Editing a nanobody against phosphoglucosamine mutase

The target is phosphoglucosamine mutase from Thermosulfurimonas dismutans, or possibly one domain of it. The site spans two helices and their neighboring loops, where hydrophobic side chains lie among charged ones, mostly acidic.

Target sequence: MSVPQVLKNVKVKVKKPLDEIEGLSEKVRSIKEMLGDKGRILVRPSGTEPKYRVMVEGEDRGFIEELAEEVADFIKQRLC

Starting nanobody: EVQLVESGGGLVQAGGSLRLSCVASGITIEDAVLAWYRQPPGNERDWVATIFKDLKVYADSVKGRFTVSRDNAKNTLYLQMNSLEPEDTATYYCWDYARRIWGQGTLVTVSS

A model of the two together, with the target as the first chain:
């Protein structure tokens, strides 16, 4: 059985390299540490569009949905 | 042996408040990933909130009304529940994410 996964697309006004989004690397690192080996998170820019994809995997869909939403909102607050 | 013991449940009128406690033994909660779940009568357990260091994440249904916190000196996790609604009626459980250990639960009944 596959592990639950949530994907969110985040539209932004200005696209930046991930390491230039203030505080994002630190937030993602904290979430990775929290999930340990029981989940994962991936954030990356979408091709040429001013968009980011946020993916979270984990056993509890409600929990990973809220994690994905929190990261999406974090990005929006900085790039919109 | 790791144990989680919940307390603080009871009967409260809608609009009221309660604070639940979860006392841990056998682990230090300071760096643990801890969560609150609830099981409404006749339903499955639903995730409520998770705390890890500075990270606090809440289910949409409780945002703005519930606050998770911890007291490292007392090795205790808290759930402050405000603006309670009848839909919050459930047995509330403390959960250790890494060790997959549940507490015994504490019953919260919210009357209209």
């Amino acid at each position: 059985m596959s592990v639950p996964q949530v994907l969110k697309n985040v539209k932004v006004k200005v696209k930046k390299p991930l390491d230039e989004i203030e505080g994002l690397s630190e937030k993602v690192r904290s979430i990775k540490e929290m999930l340990g080996d029981k989940g994962r998170i991936l954030v990356r820019p979408s091709g040429t569009e001013p968009k980011y994809r946020v993916m979270v995997e984990g056993e509890d869909r409600g929990f990973i949905e809220e994690l994905a939403e929190e990261v999406a909102d974090f990005i929006k607050q900085r790039l919109c | 042996e790791v144990q989680l013991v919940e307390s603080g449940g009871g009967l409260v009128q809608a609009g009221g408040s309660l604070r639940l406690s979860c006392v841990a033994s056998g682990i230090t909660i300071e760096d643990a990933v801890l969560a609150w779940y609830r099981q409404p009568p006749g339903n499955e357990r639903d995730w409520v909130a998770t705390i890890f260091k500075d990270l606090k994440v809440y289910a949409d249904s409780v945002k703005g009304r519930f606050t998770v916190s911890r007291d490292n000196a007392k090795n205790t996790l808290y759930l402050q529940m405000n603006s309670l609604e009848p839909e919050d009626t459930a047995t509330y459980y403390c959960w250790d994410y890494a060790r997959r250990i549940w507490g015994q639960g504490t019953l919260v009944t919210v009357s209209s």

Every structure here is computed, as is every verdict on whether an edit helps binding; nothing is measured. Numbering runs sequentially along each chain, not by an antibody scheme, and residues belong to the nanobody unless marked as the target's.

At the start, CDR2 lies against both helices, CDR1 touches target Met34, and CDR3 reaches the loops.

Q: What happens with isoleucine in place of Thr50, glycine in place of Lys56, proline in place of Val57 and isoleucine in place of Ala98?

A: The variant scores far below the start and has no reliable pose. Thr50 originally rests on target Phe63, and Val57 on target Glu66 and Leu67. Adjacent glycine and proline may distort that stretch of CDR2.

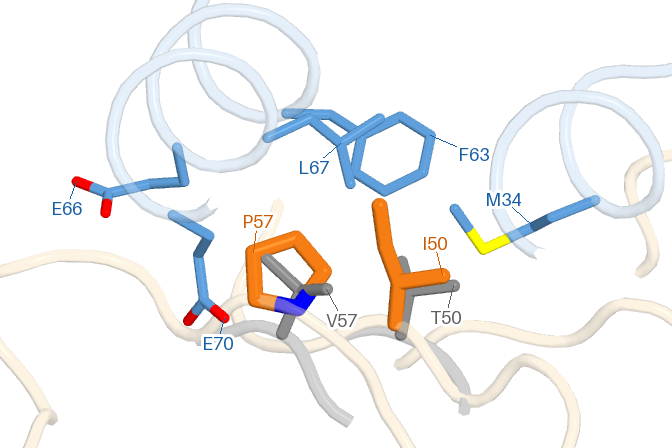
Pro57 and Ile50 on the earlier pose near target Phe63, Glu66 and Leu67, with old side chains gray, new ones orange and target residues blue. Each close-up shows one of several predicted models, with close polar atoms joined by dashes; the text counts only contacts that most of the models share.

Q: What about proline in place of Phe52, phenylalanine in place of both Leu55 and Tyr97, and lysine in place of Arg100?

A: It is far inferior to the start by the score and cannot be placed confidently. All four original residues touch the target, Phe52 and Leu55 at its Met34, so the cause is unclear.

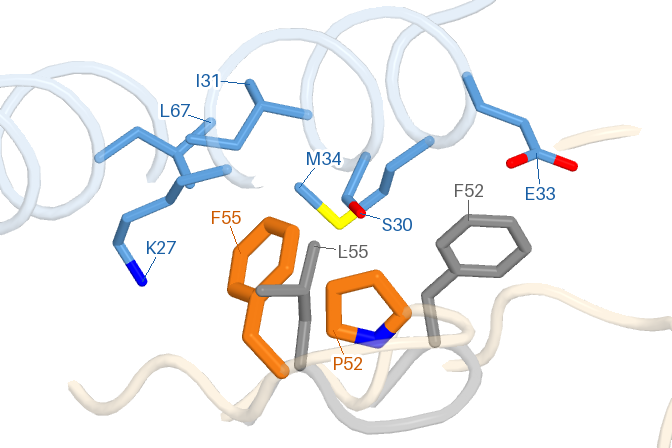
Phe55 and Pro52 on the earlier pose, near target Ile31 and Met34.

Q: How does alanine in place of Val33 fare, with leucine in place of Phe52?

A: This pair scores above the start and becomes the best design so far. Ala33 in CDR1 still touches target Met34. Leu52 keeps that contact too, while trading target Glu33 for Ser30 and Ile31. Smaller side chains may fit this helix better, although framework Tyr37 loses its hydrogen bond to target Asp60.

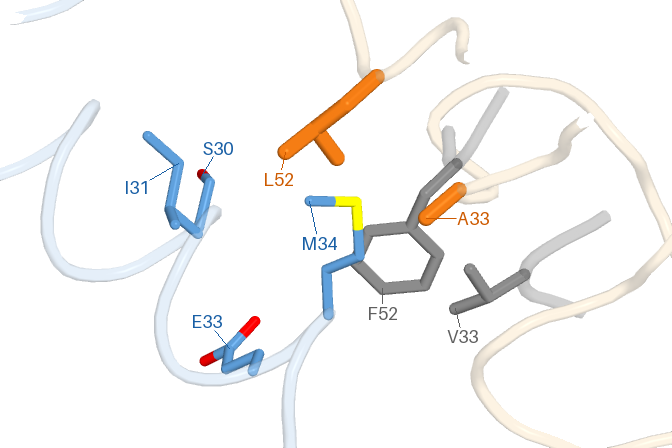
Leu52 and Ala33 beside target Ser30, Ile31 and Met34.

Q: From there, what follows from phenylalanine in place of both Leu52 and Tyr97, leucine in place of Val57 and asparagine in place of Arg100?

A: The result scores far below the best design so far, with no dependable pose. Asparagine cannot keep Arg100's salt bridge to target Asp37, one of several possible costs.

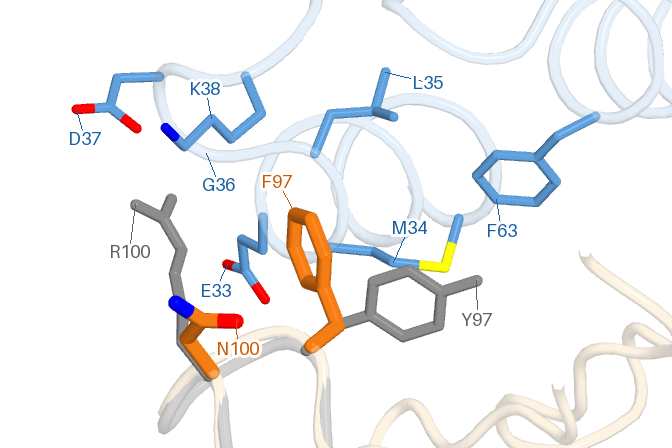
Phe97 and Asn100 on the earlier pose, near target Met34 and Asp37.

Q: And phenylalanine in place of Leu52, with leucine in place of Arg100?

A: By the score, this is far inferior. Phe52 misses target Ile31, and Leu100 touches target Lys38 but forms no salt bridge. Either loss could matter.

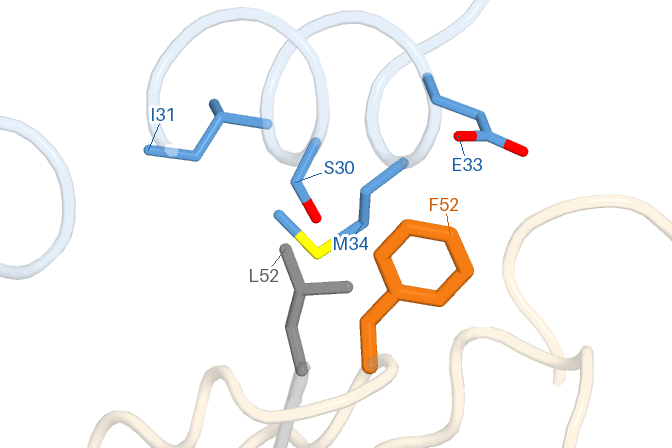
Phe52 with target Ser30, Ile31, Glu33 and Met34.

Q: What if phenylalanine in place of Leu52 comes with glutamate in place of Asp54?

A: It scores below the best design so far. Position 54 makes no lasting contact before or after, so suspicion falls on Phe52, which again exchanges the target's hydrophobic Ile31 for its Glu33.

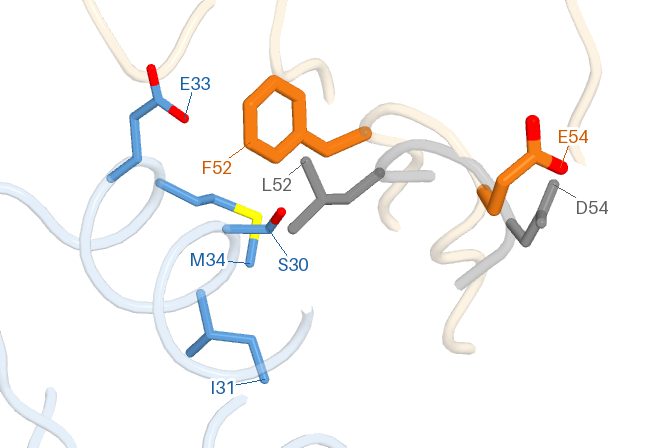
Phe52 and Glu54, shown with target Ile31, Glu33 and Met34.

Q: What comes of asparagine in place of Leu52 and leucine in place of Val57?

A: The variant is superior by the score, and both edits carry forward. Asn52 touches only target Met34, while the longer Leu57 trades target Phe63 for Leu67. Arg100 leaves its salt bridge to hydrogen-bond with the backbone of target Glu33 and Met34. These new contacts may outweigh the packing lost at 52.

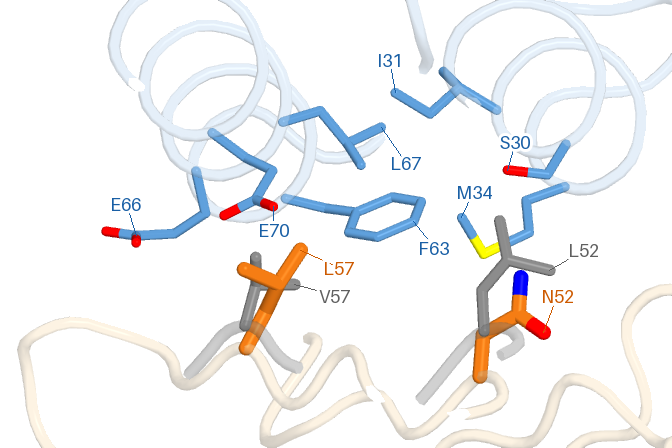
Leu57 and Asn52 with target Met34, Glu66 and Leu67.

Q: How about isoleucine in place of Tyr58 and lysine in place of Tyr97?

A: This scores far below the new best design so far, and its pose is uncertain. Tyr58 only grazes the target, but Tyr97 lies on target Met34 and Phe63, a greasy surface that probably suits a ring better than a charge.

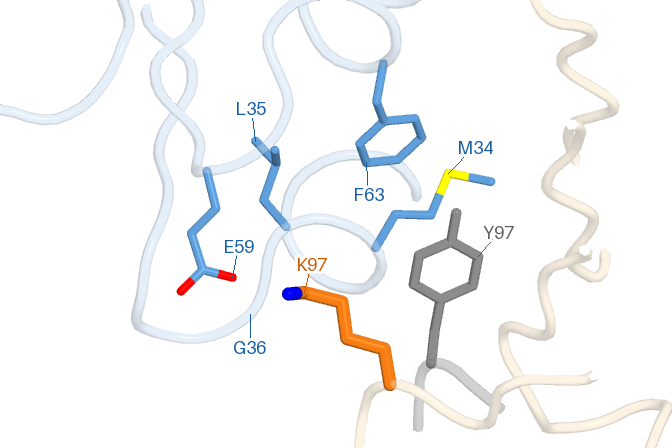
Lys97 with target Met34, Glu59 and Phe63.

Q: What about valine in place of Ala33, phenylalanine in place of Asn52, arginine in place of Lys53 and asparagine in place of Arg100?

A: The combination is far inferior by the score and yields no trustworthy pose. It adds bulk at two positions facing target Met34 and removes the arginine that bonds to the backbone there; both may contribute.

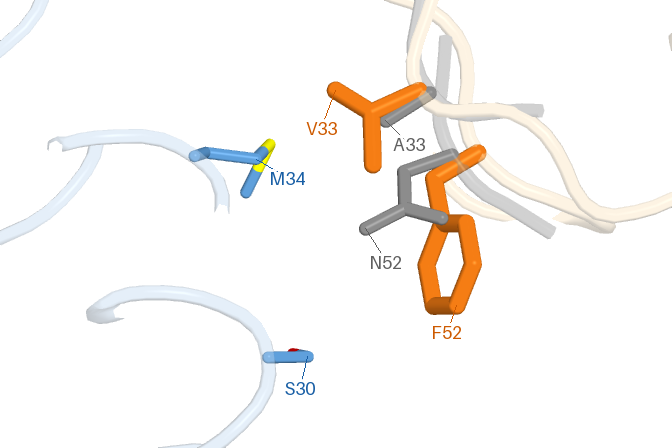
Phe52 and Val33 on the earlier pose, near target Ser30 and Met34.

Q: What does asparagine in place of Leu57 do alongside leucine in place of Arg100?

A: Together they score far below the best design so far. No pose is reliable, but asparagine seems a poor partner for target Leu67, and a leucine side chain cannot make arginine's hydrogen bonds.

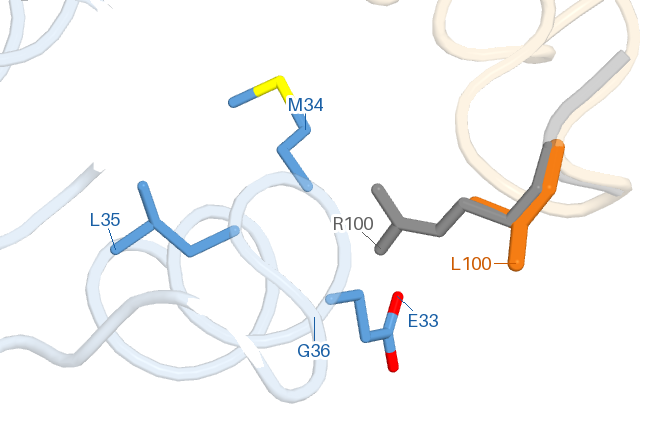
Leu100 on the earlier pose, near target Glu33 and Met34.

Q: And tyrosine in place of Thr50, with leucine in place of Asn52?

A: The score makes this far inferior, and no clear pose emerges. Leucine has fitted at 52 before, so the likelier problem is a large ring where little Thr50 meets target Phe63.

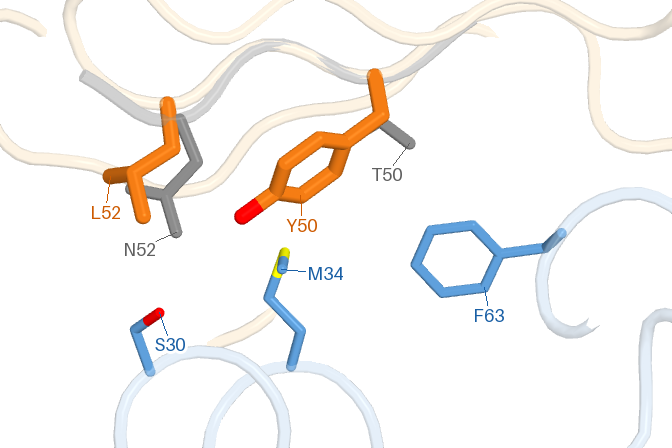
Tyr50 and Leu52 on the earlier pose, near target Met34 and Phe63.

Q: How do leucine in place of Ala33 and aspartate in place of Asn52 fare?

A: They score far below the best design so far. Both still touch target Met34, but Thr50 slips off target Phe63 and Arg100 loses its backbone bonds. Extra bulk may shift the nanobody, and aspartate may sit poorly against methionine.

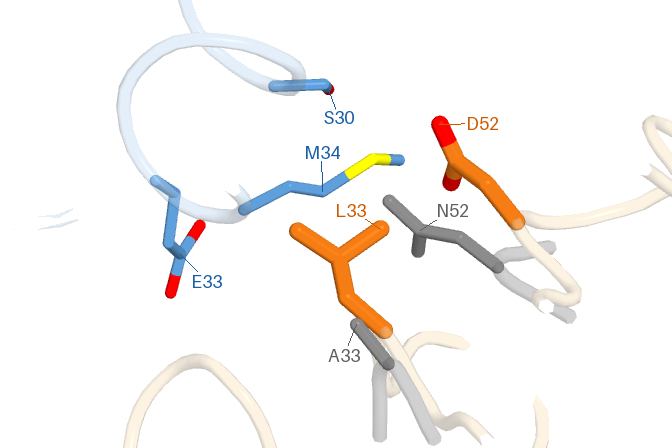
Leu33 and Asp52 beside target Glu33 and Met34.

Q: What happens with glutamate in place of Ala33 and arginine in place of Leu55?

A: The variant is far inferior by the score, with no convincing placement. Leu55 lies against target Glu70, which might seem to invite arginine, but Glu33 would press a charge onto the target's hydrophobic Met34.

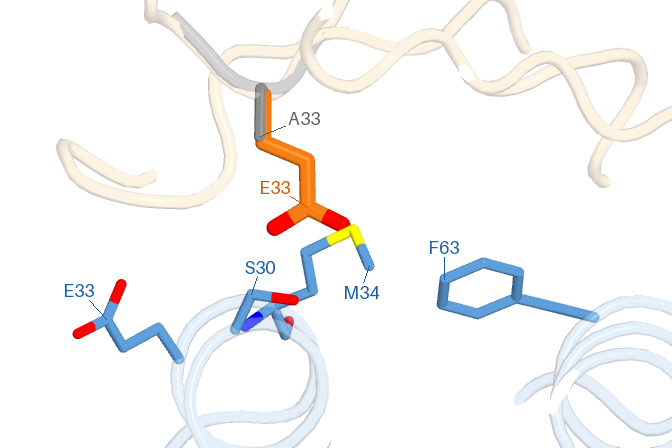
Nanobody Glu33 on the earlier pose, near target Met34 and Phe63.

Q: What about valine in place of Ala33, glutamine in place of Asn52, tyrosine in place of Leu57 and lysine in place of Tyr97?

A: It scores far below the best design so far. Gln52 and Tyr57 gain hydrogen bonds to target Glu33 and Glu70 respectively, and Lys97 forms a salt bridge with target Glu59. These apparently fail to repay losses that include Tyr97's packing and Arg100's backbone bonds.

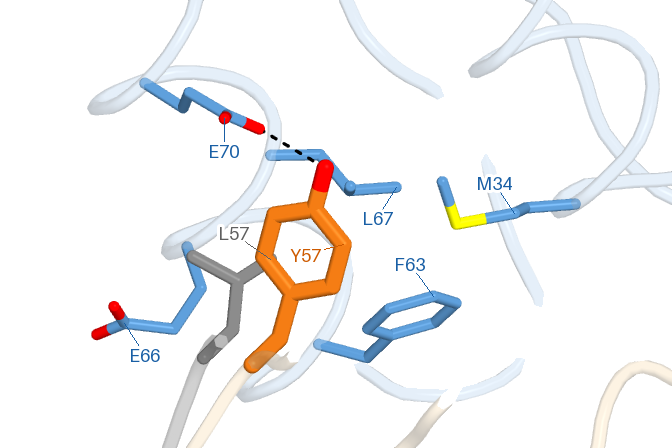
Tyr57 among target Met34, Phe63, Leu67 and Glu70.

Q: What comes of phenylalanine in place of Asn52 and asparagine in place of Arg100?

A: By the score, the pair is far inferior. Phe52 adds contact with target Glu33, but the short Asn100 has no stable hold on the target. Losing arginine's reach is a plausible cost.

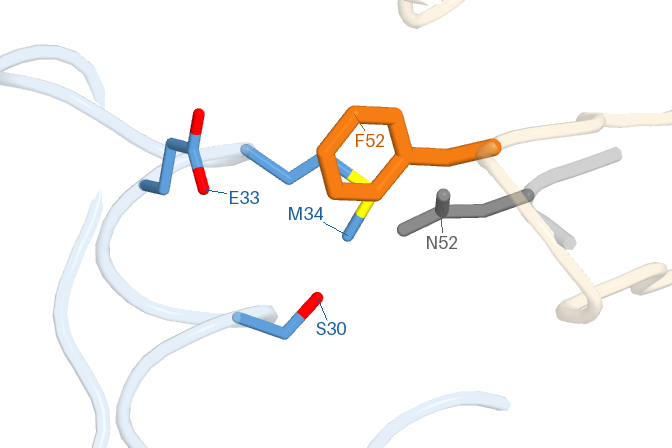
Phe52 beside target Glu33 and Met34.

Q: And serine in place of both Asn52 and Tyr58, tyrosine in place of Leu57 and threonine in place of Arg100?

A: This scores far below the best design so far. Tyr57 spreads along the second helix, but Ser52 only brushes the first and Thr100 loses touch, which may leave that side unsupported.

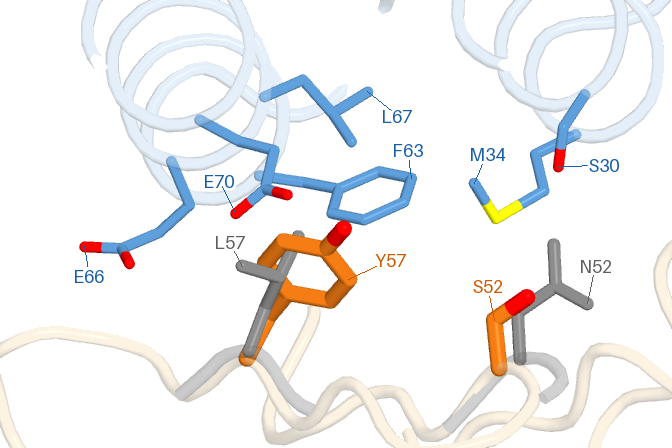
Tyr57 and Ser52 with target Met34, Phe63 and Leu67.

Q: What follows from leucine in place of Asn52, glutamate in place of Lys53, methionine in place of Leu55 and glutamine in place of Ala98?

A: The variant scores above the best design so far, and all four edits stay. Leu52 regains target Ser30 and Ile31, Glu53 hydrogen-bonds to that serine, and flexible Met55 reaches target Leu67 as well as Glu70. Gln98 makes only glancing contact, while Arg100 returns to target Asp37. Fuller packing across both helices may explain the gain, though no edit is tested alone.

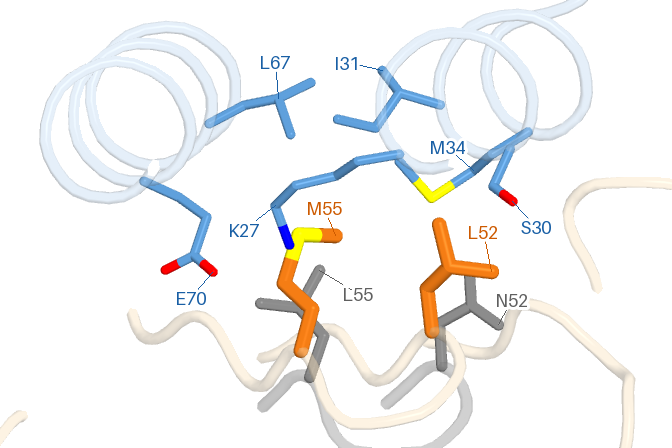
Leu52 and Met55 with target Ile31, Met34, Leu67 and Glu70.

That variant is the best overall, scoring far above the start with a confidently predicted interface.

Final nanobody: EVQLVESGGGLVQAGGSLRLSCVASGITIEDAALAWYRQPPGNERDWVATILEDMKLYADSVKGRFTVSRDNAKNTLYLQMNSLEPEDTATYYCWDYQRRIWGQGTLVTVSS

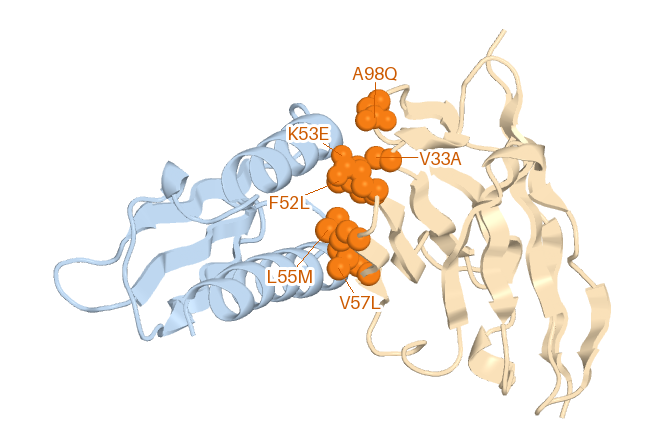
The final complex, with the target pale blue, the nanobody pale orange and side chains that differ from the start as orange spheres.

The predictions favor covering target Ile31, Met34, Phe63 and Leu67 with medium-sized hydrophobic side chains: Leu52, Met55 and Leu57. Small Ala33 and Thr50 and aromatic Tyr97 complete the patch, along with the unedited framework Trp47. Around it, Glu53 bonds to target Ser30, Lys63 pairs with target Glu66, and Arg100 pairs with target Asp37.

Since the edits come in groups, the cautions are inferences: avoid bulk at 33 and 50, phenylalanine at 52, charge against target Met34, proline in CDR2, and replacing Tyr97 or Arg100. Extra polar contacts seem to help only when the hydrophobic center still fits.